# Antibody Fv variants against a Halomonadaceae RNA-binding protein

Target, an RNA-binding protein from Halomonadaceae (possibly one domain of it): MIAEAFGDTPELIDECARLVNAGIKRASCGLKVSYLAANERLPTVGQLTVVLDSLEAPVCIVALTSVTTCRFDEVTPAFAALEGEGDGTYAWWHREHVRFFQHEAAGLGVEFTDASELVLERFEKVFP

Starting Fv (heavy chain H: and light chain L:, each numbered sequentially): VH: QITLKESGPTLVKPTQTLTLTCTFSGFFEIRINLPYSWIRQPPGKALEWLASINNYDQKYYNPSLKSRLTVTKDTSKNQVVLTMTNMDPVDTATYYCARKRLSRGYYWGQGTLVTVSS VL: DIQMTQSPSSLSTSVGDRVTITCRASQDIYTVLAWYQQKPGKAPKLLIYDASRLGSGVASRFSGSGSGTDFTFTISSLQPEDVATYFCQQTEYYPYTFGQGTKLEIK

The predicted pose of the binder on its target:
Amino acid sequence: MIAEAFGDTPELIDECARLVNAGIKRASCGLKVSYLAANERLPTVGQLTVVLDSLEAPVCIVALTSVTTCRFDEVTPAFAALEGEGDGTYAWWHREHVRFFQHEAAGLGVEFTDASELVLERFEKVFP
Amino acid sequence: QITLKESGPTLVKPTQTLTLTCTFSGFFEIRINLPYSWIRQPPGKALEWLASINNYDQKYYNPSLKSRLTVTKDTSKNQVVLTMTNMDPVDTATYYCARKRLSRGYYWGQGTLVTVSS
Amino acid sequence: DIQMTQSPSSLSTSVGDRVTITCRASQDIYTVLAWYQQKPGKAPKLLIYDASRLGSGVASRFSGSGSGTDFTFTISSLQPEDVATYFCQQTEYYPYTFGQGTKLEIK
């Protein structure tokens, strides 16, 4: 069974896990190059994922309901709102994800730009 | 839960090549980049980082030892392998496998003592 | 490379005493610092992560503080079982580096 943690700091990981468990965070996104570097294929609809806190303890299980790709500059305010992070605004989402993806891209030795491809996941909590 | 176990020879002669295997187990596969590392500790001395390998097969080596080290990972076997060439008695140490935590810091294996002696 | 300078290198004190160990990083590592306890023949045990957070199952007499370059590890009341070597580690920048350790003994 695949596991996920959402965020790059213990505080963000714990907050995102709480948001998913509460049904507030219902989407996430990541760099397509990161998905392909770690796995040869994208996740599929119906896939079960264990959400972890910062101590790598299971918090809940979600099922993927949608997997799509788009450029970073094509992410909509509606999708950003489904991520349920921060104050819920697109401006907050954008600023935080520029920071997050620049950091992730640097670790992979690639450049992050507005044209960088993302994998967009939507999901619903199925357990508990 | 991550568990790590080092295996390989406990006695190596000078000039020989050491190969150590770290077998990791846990039922979660995590997409996030959490590298595996090899660290050694000579008796009574400080910990010394040797090499790391991440989910993307990117490899990093201690610059002072780089010419002697190779690290590989086989995710299908849940294994990370360290090869260290031209062993010398000064390389006698406990060798640890470790995995970076989401919370920062490492999960550690129990370590294996490798003695380099004629 | 980020140098982690740990002090003191050894410390001998009495049961019940407050113990303080410091680590200084050669550049800003924010809060990306862990503290370990290591007993002879054993792997390091995580006590404190992210500078100040207590590891799972770790006694509350252990604590950590600091950010940036200056970090402090404290045992509020030393117990006999705390005899060990203590290390800090940063994991913000490759290569991930360790302090040289502090050997703690009881008088």
């Amino acid at each position: 069974m695949i596991a996920e943690a959402f965020g790059d700091t213990p505080e963000l990981i714990d907050e995102c896990a709480r948001l998913v468990n509460a049904g507030i965070k219902r989407a996430s996104c990541g760099l397509k190059v990161s998905y392909l570097a770690a796995n040869e294929r994208l996740p599929t609809v119906g896939q079960l994922t264990v959400v972890l806190d910062s101590l790598e303890a299971p918090v809940c299980i979600v099922a993927l309901t949608s997997v799509t790709t788009c450029r970073f500059d094509e992410v909509t305010p509606a999708f950003a709102a489904l991520e349920g992070e921060g104050d819920g605004t697109y401006a907050w989402w954008h600023r935080e994800h520029v920071r997050f993806f620049q950091h992730e891209a640097a670790g992979l030795g690639v450049e992050f730009t507005d044209a960088s491809e993302l994998v967009l996941e939507r999901f619903e909590k199925v357990f508990p | 839960q991550i568990t790590l176990k080092e295996s390989g020879p406990t006695l190596v002669k000078p000039t020989q090549t050491l190969t150590l295997t770290c077998t990791f187990s846990g039922f979660f596969e995590i997409r996030i980049n959490l590298p595996y590392s090899w660290i050694r500790q000579p008796p009574g001395k400080a910990l010394e980082w040797l090499a790391s390998i991440n989910n993307y097969d990117q490899k990093y080596y201690n610059p002072s030892l780089k010419s002697r080290l190779t690290v590989t990972k086989d995710t299908s076997k849940n294994q990370v392998v360290l090869t260290m060439t031209n062993m010398d008695p000064v390389d006698t140490a406990t060798y640890y496998c470790a995995r970076k935590r989401l919370s920062r810091g490492y999960y550690w294996g129990q370590g294996t003592l490798v003695t380099v002696s004629s | 490379d980020i140098q982690m300078t740990q002090s003191p290198s050894s410390l001998s004190t009495s049961v019940g005493d407050r113990v303080t160990i410091t680590c200084r990083a050669s550049q800003d590592i924010y809060t990306v610092l862990a503290w370990y306890q290591q007993k002879p023949g054993k792997a390091p045990k995580l006590l404190i992560y992210d500078a100040s957070r207590l590891g799972s199952g770790v006694a509350s007499r252990f604590s950590g503080s600091g950010s940036g370059t200056d970090f402090t590890f404290t045992i509020s009341s030393l117990q006999p079982e705390d005899v060990a070597t203590y290390f800090c580690q940063q994991t913000e920048y490759y290569p991930y580096t360790f302090g040289q350790g502090t050997k703690l003994e009881i008088k």

All structures and binding outcomes described here are computed rather than measured.

## CDR-H1 and CDR-H3 contacts

Round 1, H:p.Phe28Arg: predicted binding holds steady versus the starting Fv, which remains the working design. H:Phe28 lies against target Ala3, Val50 and Leu52, whereas arginine keeps only Ala3, and L:Tyr49 also leaves target Leu55. New hydrogen bonds may compensate, one joining the backbones of H:Arg31 and target Ala3, another linking L:Glu92 to target His103.

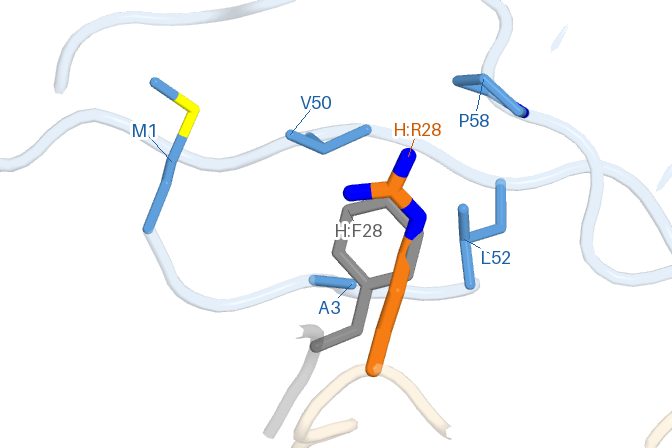
H:p.Phe28Arg, with the old side chain gray, the new one orange, and target Met1, Ala3, Val50, Leu52 and Pro58 blue. The close-ups each come from a single predicted structure, whose polar contacts are dashed; the discussion ignores those that don't recur across predictions.

Carrying H:p.Arg31Ala in round 2, the binder is predicted to bind far worse than the working design. The arginine forms a salt bridge with target Glu4 and both rests against and hydrogen-bonds to target Tyr35. Alanine is too short and nonpolar to take over these roles, which probably explains the loss, although the variant cannot be placed reliably on the target.

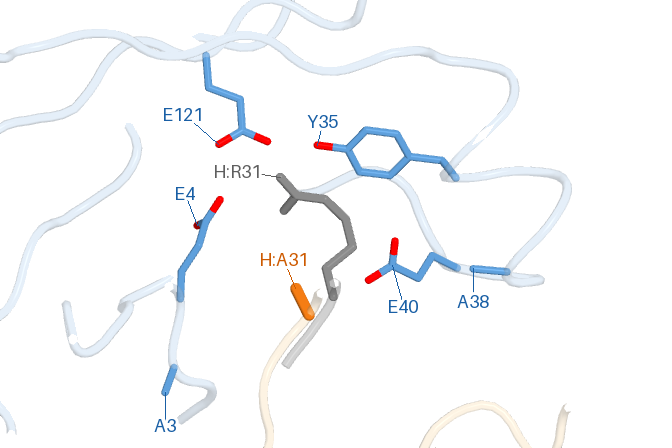
H:p.Arg31Ala with target Glu4, Tyr35, Glu40 and neighbors.

Adding H:p.Leu102Tyr in round 3 is expected to make binding much weaker. Tyrosine touches the same target residues as leucine (Ala5, Ile13, Ser54 and Glu56), but the backbone hydrogen bond to Glu56 disappears. So do the backbone bond between H:Ser103 and target Ser54 and the contact of H:Arg104 with target Pro10. The larger ring plausibly displaces the loop, at a cost that new contacts elsewhere do not repay.

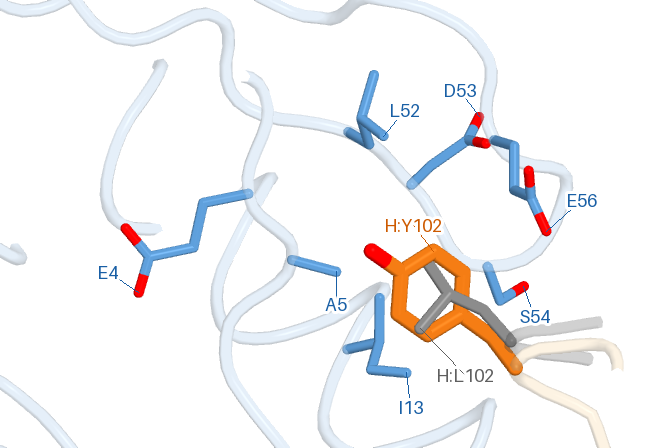
H:p.Leu102Tyr among target Ala5, Ile13, Ser54 and Glu56.

## CDR-H2 and CDR-L2 beside the target helices

Round 4, H:p.Tyr60His: modelled binding stays level with the working design. The tyrosine only grazes target Gly107 and histidine makes no lasting contact, so little seems to depend on this position.

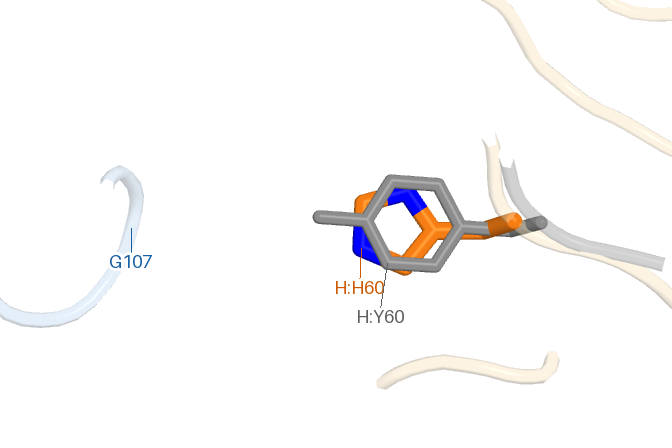
H:p.Tyr60His with target Gly107.

Carrying H:p.Asn55Lys in round 5, the binder is predicted to bind far better, and it becomes the working design. Asparagine hardly reaches target Ala37 and Ala38, while lysine lies along Ala38 and forms a salt bridge with target Glu40. Its length and positive charge appear well matched to this acidic loop beyond the helix. Nearby, H:Arg31 trades its salt bridge with target Glu4 for packing and gains a backbone hydrogen bond with target Ala3.

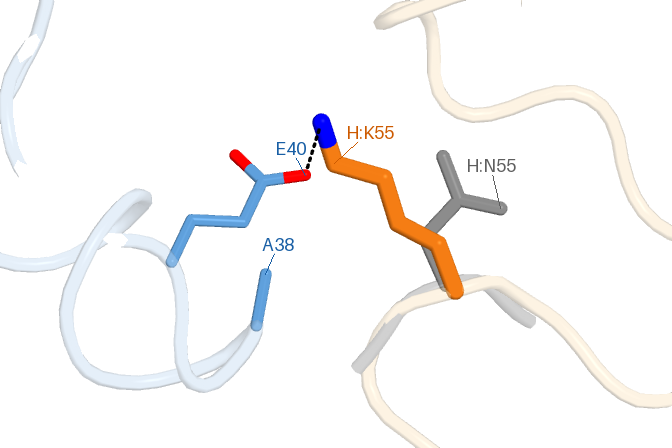
H:p.Asn55Lys with target Ala38 and Glu40.

Adding L:p.Arg53Lys in round 6 should leave predicted binding about the same. The arginine pairs with target Asp14, and lysine pairs with target Glu11 instead. One salt bridge replaces another on the same helix, and the working design keeps arginine.

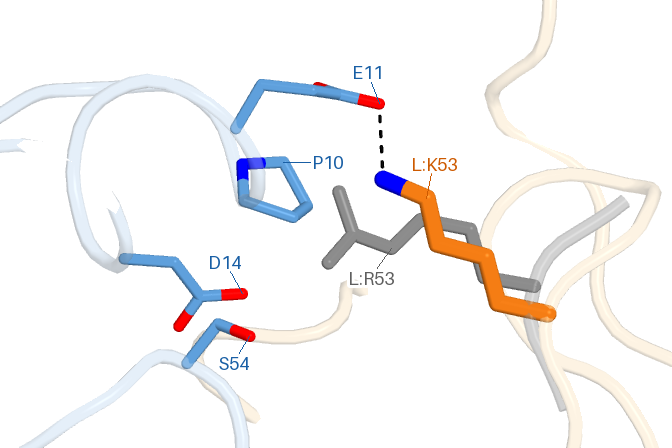
L:p.Arg53Lys with target Pro10, Glu11, Asp14 and Ser54.

Round 7, H:p.Tyr56Arg: computed binding deteriorates sharply versus the working design. The tyrosine covers target Ser34, Ala37, Ala38 and Leu108. Arginine keeps all but Ser34, and H:Gln58 loses its hydrogen bond to the backbone of target Gly107. A flexible, charged side chain is probably a poor replacement for a ring on this largely nonpolar patch.

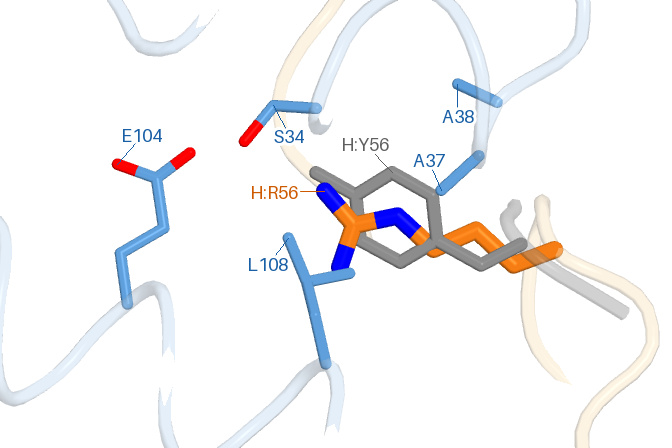
H:p.Tyr56Arg with target Ser34, Ala37, Ala38, Glu104 and Leu108.

## Around target Glu56 and the N-terminal strand

Carrying H:p.Arg99Leu in round 8, the binder is expected to bind far worse than the working design. H:Arg99 forms a salt bridge with target Glu56, which leucine cannot do. The variant has no trustworthy modelled position on the target, so the missing charge pair is a likely cause rather than a demonstrated one.

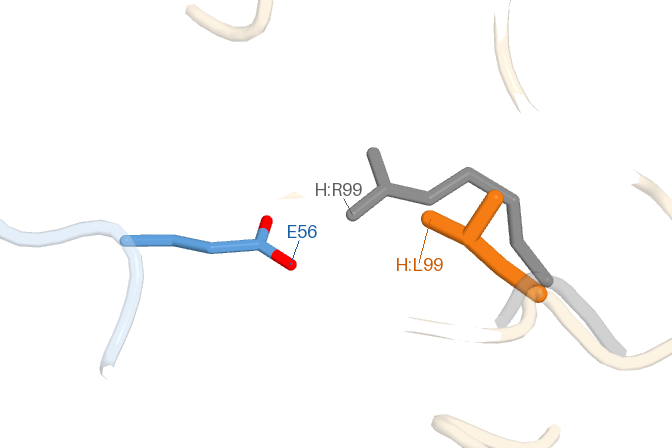
H:p.Arg99Leu laid onto the earlier design's pose, with target Glu56.

Adding H:p.Ile32Asn in round 9 is predicted to make binding tighter, and the substitution joins the working design. Isoleucine leans on target Glu4 and Ala5. Asparagine stays against Ala5 and hydrogen-bonds to its backbone, while H:Arg31 regains its salt bridge with Glu4. A compact polar residue may suit this stretch of backbone better than a branched hydrophobic one, though the new hydrogen bond need not be the cause.

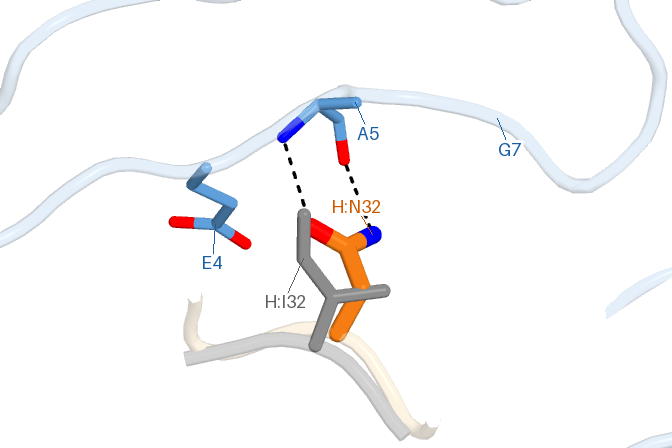
H:p.Ile32Asn with target Glu4, Ala5 and Gly7.

Round 10, H:p.Phe27Asp: predicted binding holds steady, and phenylalanine stays. Both residues merely brush target Met1, which may be why so large a change in chemistry matters so little.

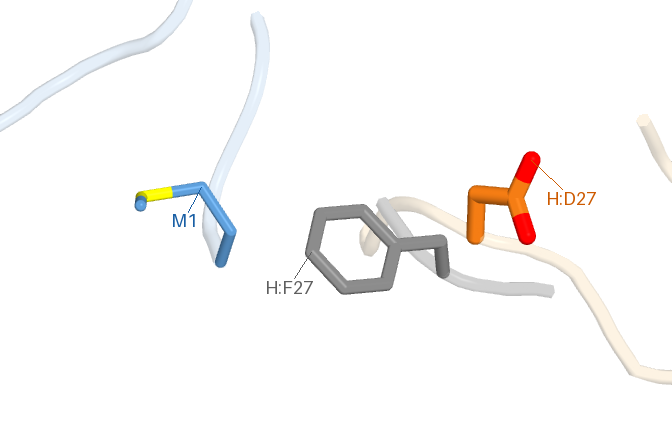
H:p.Phe27Asp with target Met1.

Carrying H:p.Arg101Gly in round 11, the binder is computed to bind better and takes over as the working design. Neither residue has more than a glancing contact with target Glu56, and the gains appear elsewhere. H:Ile30 now meets Glu56, H:Tyr107 hydrogen-bonds to the backbone of target Leu55, and L:Tyr49 hydrogen-bonds to target Ser54. Less bulk or more backbone freedom in CDR-H3 may let the surrounding residues settle against this target loop.

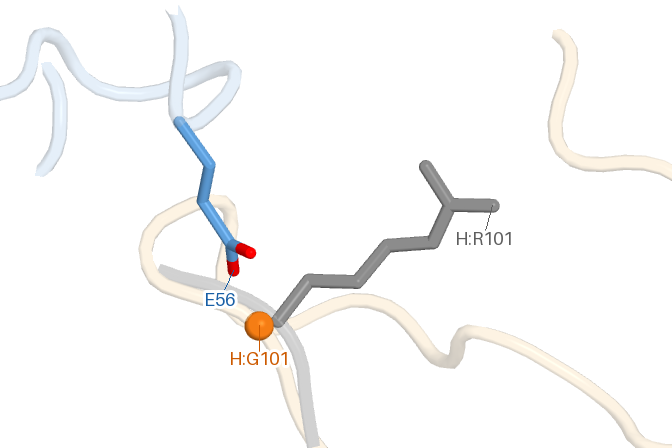
H:p.Arg101Gly with target Glu56.

Adding H:p.Asn32Ser in round 12 is expected to make little difference to binding, so asparagine is retained. Serine lacks the hydrogen bond to the backbone of target Ala5 and scarcely contacts that residue. This suggests that the gain in round 9 owes more to replacing isoleucine with something small and polar than to that particular bond.

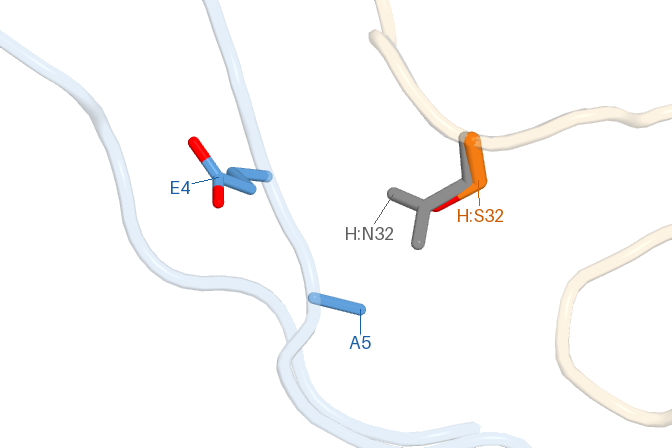
H:p.Asn32Ser with target Glu4 and Ala5.

## The helical surfaces and target Met1

Round 13, H:p.Arg104Trp: modelled binding is about the same as for the working design, which keeps arginine. Both side chains rest on target Thr9 and Pro10, although with tryptophan L:Arg53 loses its own contact with Pro10. The position seems to supply packing surface without needing a charge.

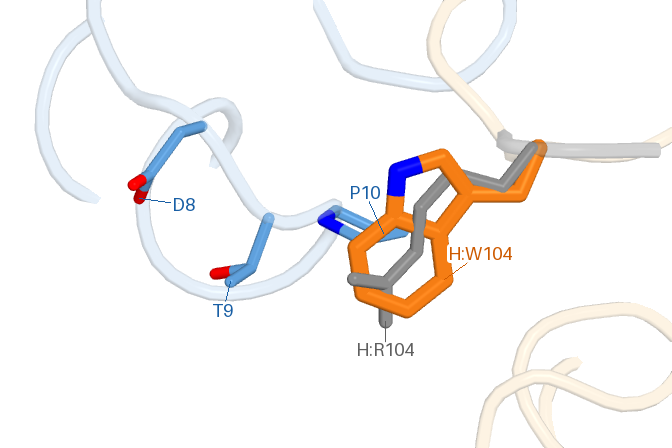
H:p.Arg104Trp with target Asp8, Thr9 and Pro10.

Carrying L:p.Arg53Glu in round 14, the binder is predicted to bind like the working design, which is unchanged. Arginine touches target Pro10 and Glu11 and forms a salt bridge with target Asp14, whereas glutamate holds no stable contact. The contacts do not explain why this charge reversal is tolerated. Together with round 6, it suggests that the salt bridge here contributes little.

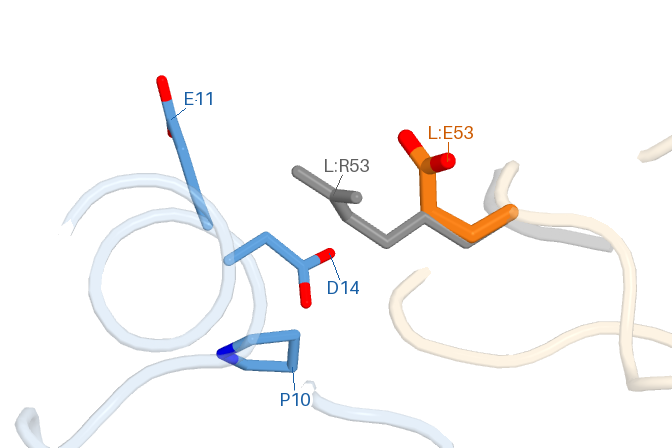
L:p.Arg53Glu with target Pro10, Glu11 and Asp14.

Adding H:p.Tyr56Phe in round 15 should leave computed binding much as it is, and tyrosine stays. Phenylalanine covers the same target residues, Ser34, Ala37, Ala38 and Leu108. Set beside round 7, this implies that the aromatic ring matters and the hydroxyl is dispensable.

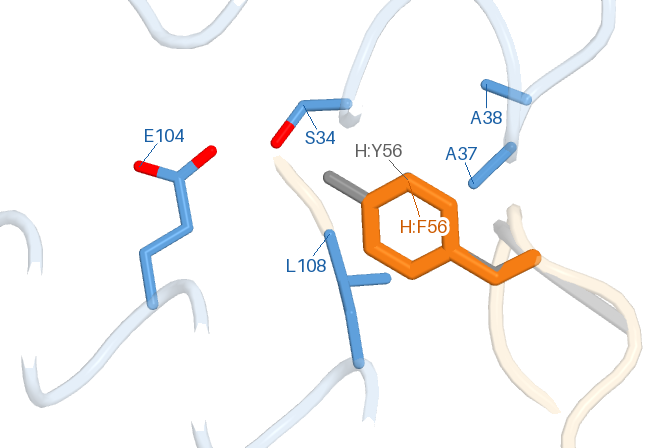
H:p.Tyr56Phe with target Ser34, Ala37, Ala38, Glu104 and Leu108.

Round 16, H:p.Phe27Ile: predicted binding holds steady, and the substitution is not carried forward. In the working design H:Phe27 now sits against target Met1, while isoleucine makes a backbone-to-backbone hydrogen bond with it instead. As in round 10, the identity of this side chain appears unimportant.

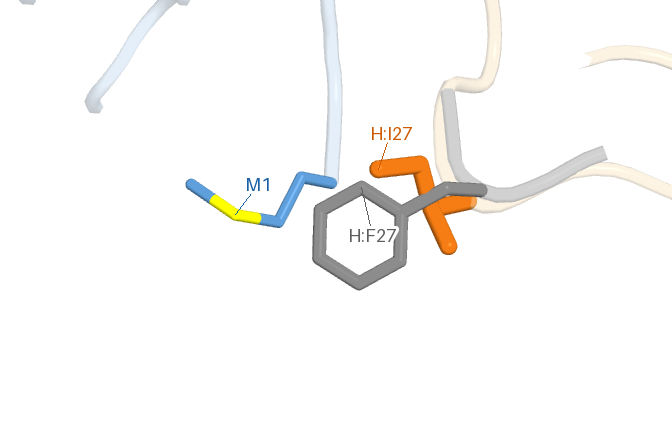
H:p.Phe27Ile with target Met1.

## The whole interface

The best design overall carries H:p.Ile32Asn/p.Asn55Lys/p.Arg101Gly and is predicted to bind far better than the starting Fv, with a confidently modelled interface.

Final sequence: VH: QITLKESGPTLVKPTQTLTLTCTFSGFFEIRNNLPYSWIRQPPGKALEWLASINKYDQKYYNPSLKSRLTVTKDTSKNQVVLTMTNMDPVDTATYYCARKGLSRGYYWGQGTLVTVSS VL: DIQMTQSPSSLSTSVGDRVTITCRASQDIYTVLAWYQQKPGKAPKLLIYDASRLGSGVASRFSGSGSGTDFTFTISSLQPEDVATYFCQQTEYYPYTFGQGTKLEIK

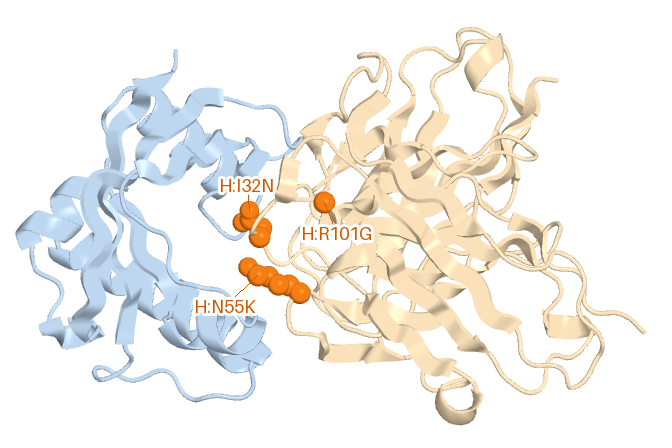
The final complex, with the target pale blue, the binder pale orange and the side chains that differ from the start as orange spheres.

The predictions favor long, positively charged heavy-chain residues facing specific target glutamates: H:Arg31 at Glu4 and Glu40 (also engaging Tyr35), H:Lys55 at Glu40, and H:Arg99 at Glu56. They favor an aromatic ring, tyrosine or phenylalanine, at H:56 over target Ala37, Ala38 and Leu108. Leucine is preferred at H:102, where it appears to let the CDR-H3 backbone hydrogen-bond to target Ser54 and Glu56. Beside these anchors, a small polar residue suits H:32 and glycine suits H:101.

The substitutions tried at H:27, H:28, H:60, H:104 and L:53 leave predicted binding about the same. The changes to avoid, by these predictions, are replacing H:Arg31 or H:Arg99 with a shorter nonpolar residue, putting a ring as large as tyrosine at H:102, and placing arginine on the nonpolar patch at H:56. Although this target surface is rich in acidic residues, positive charge is favored only at particular sites.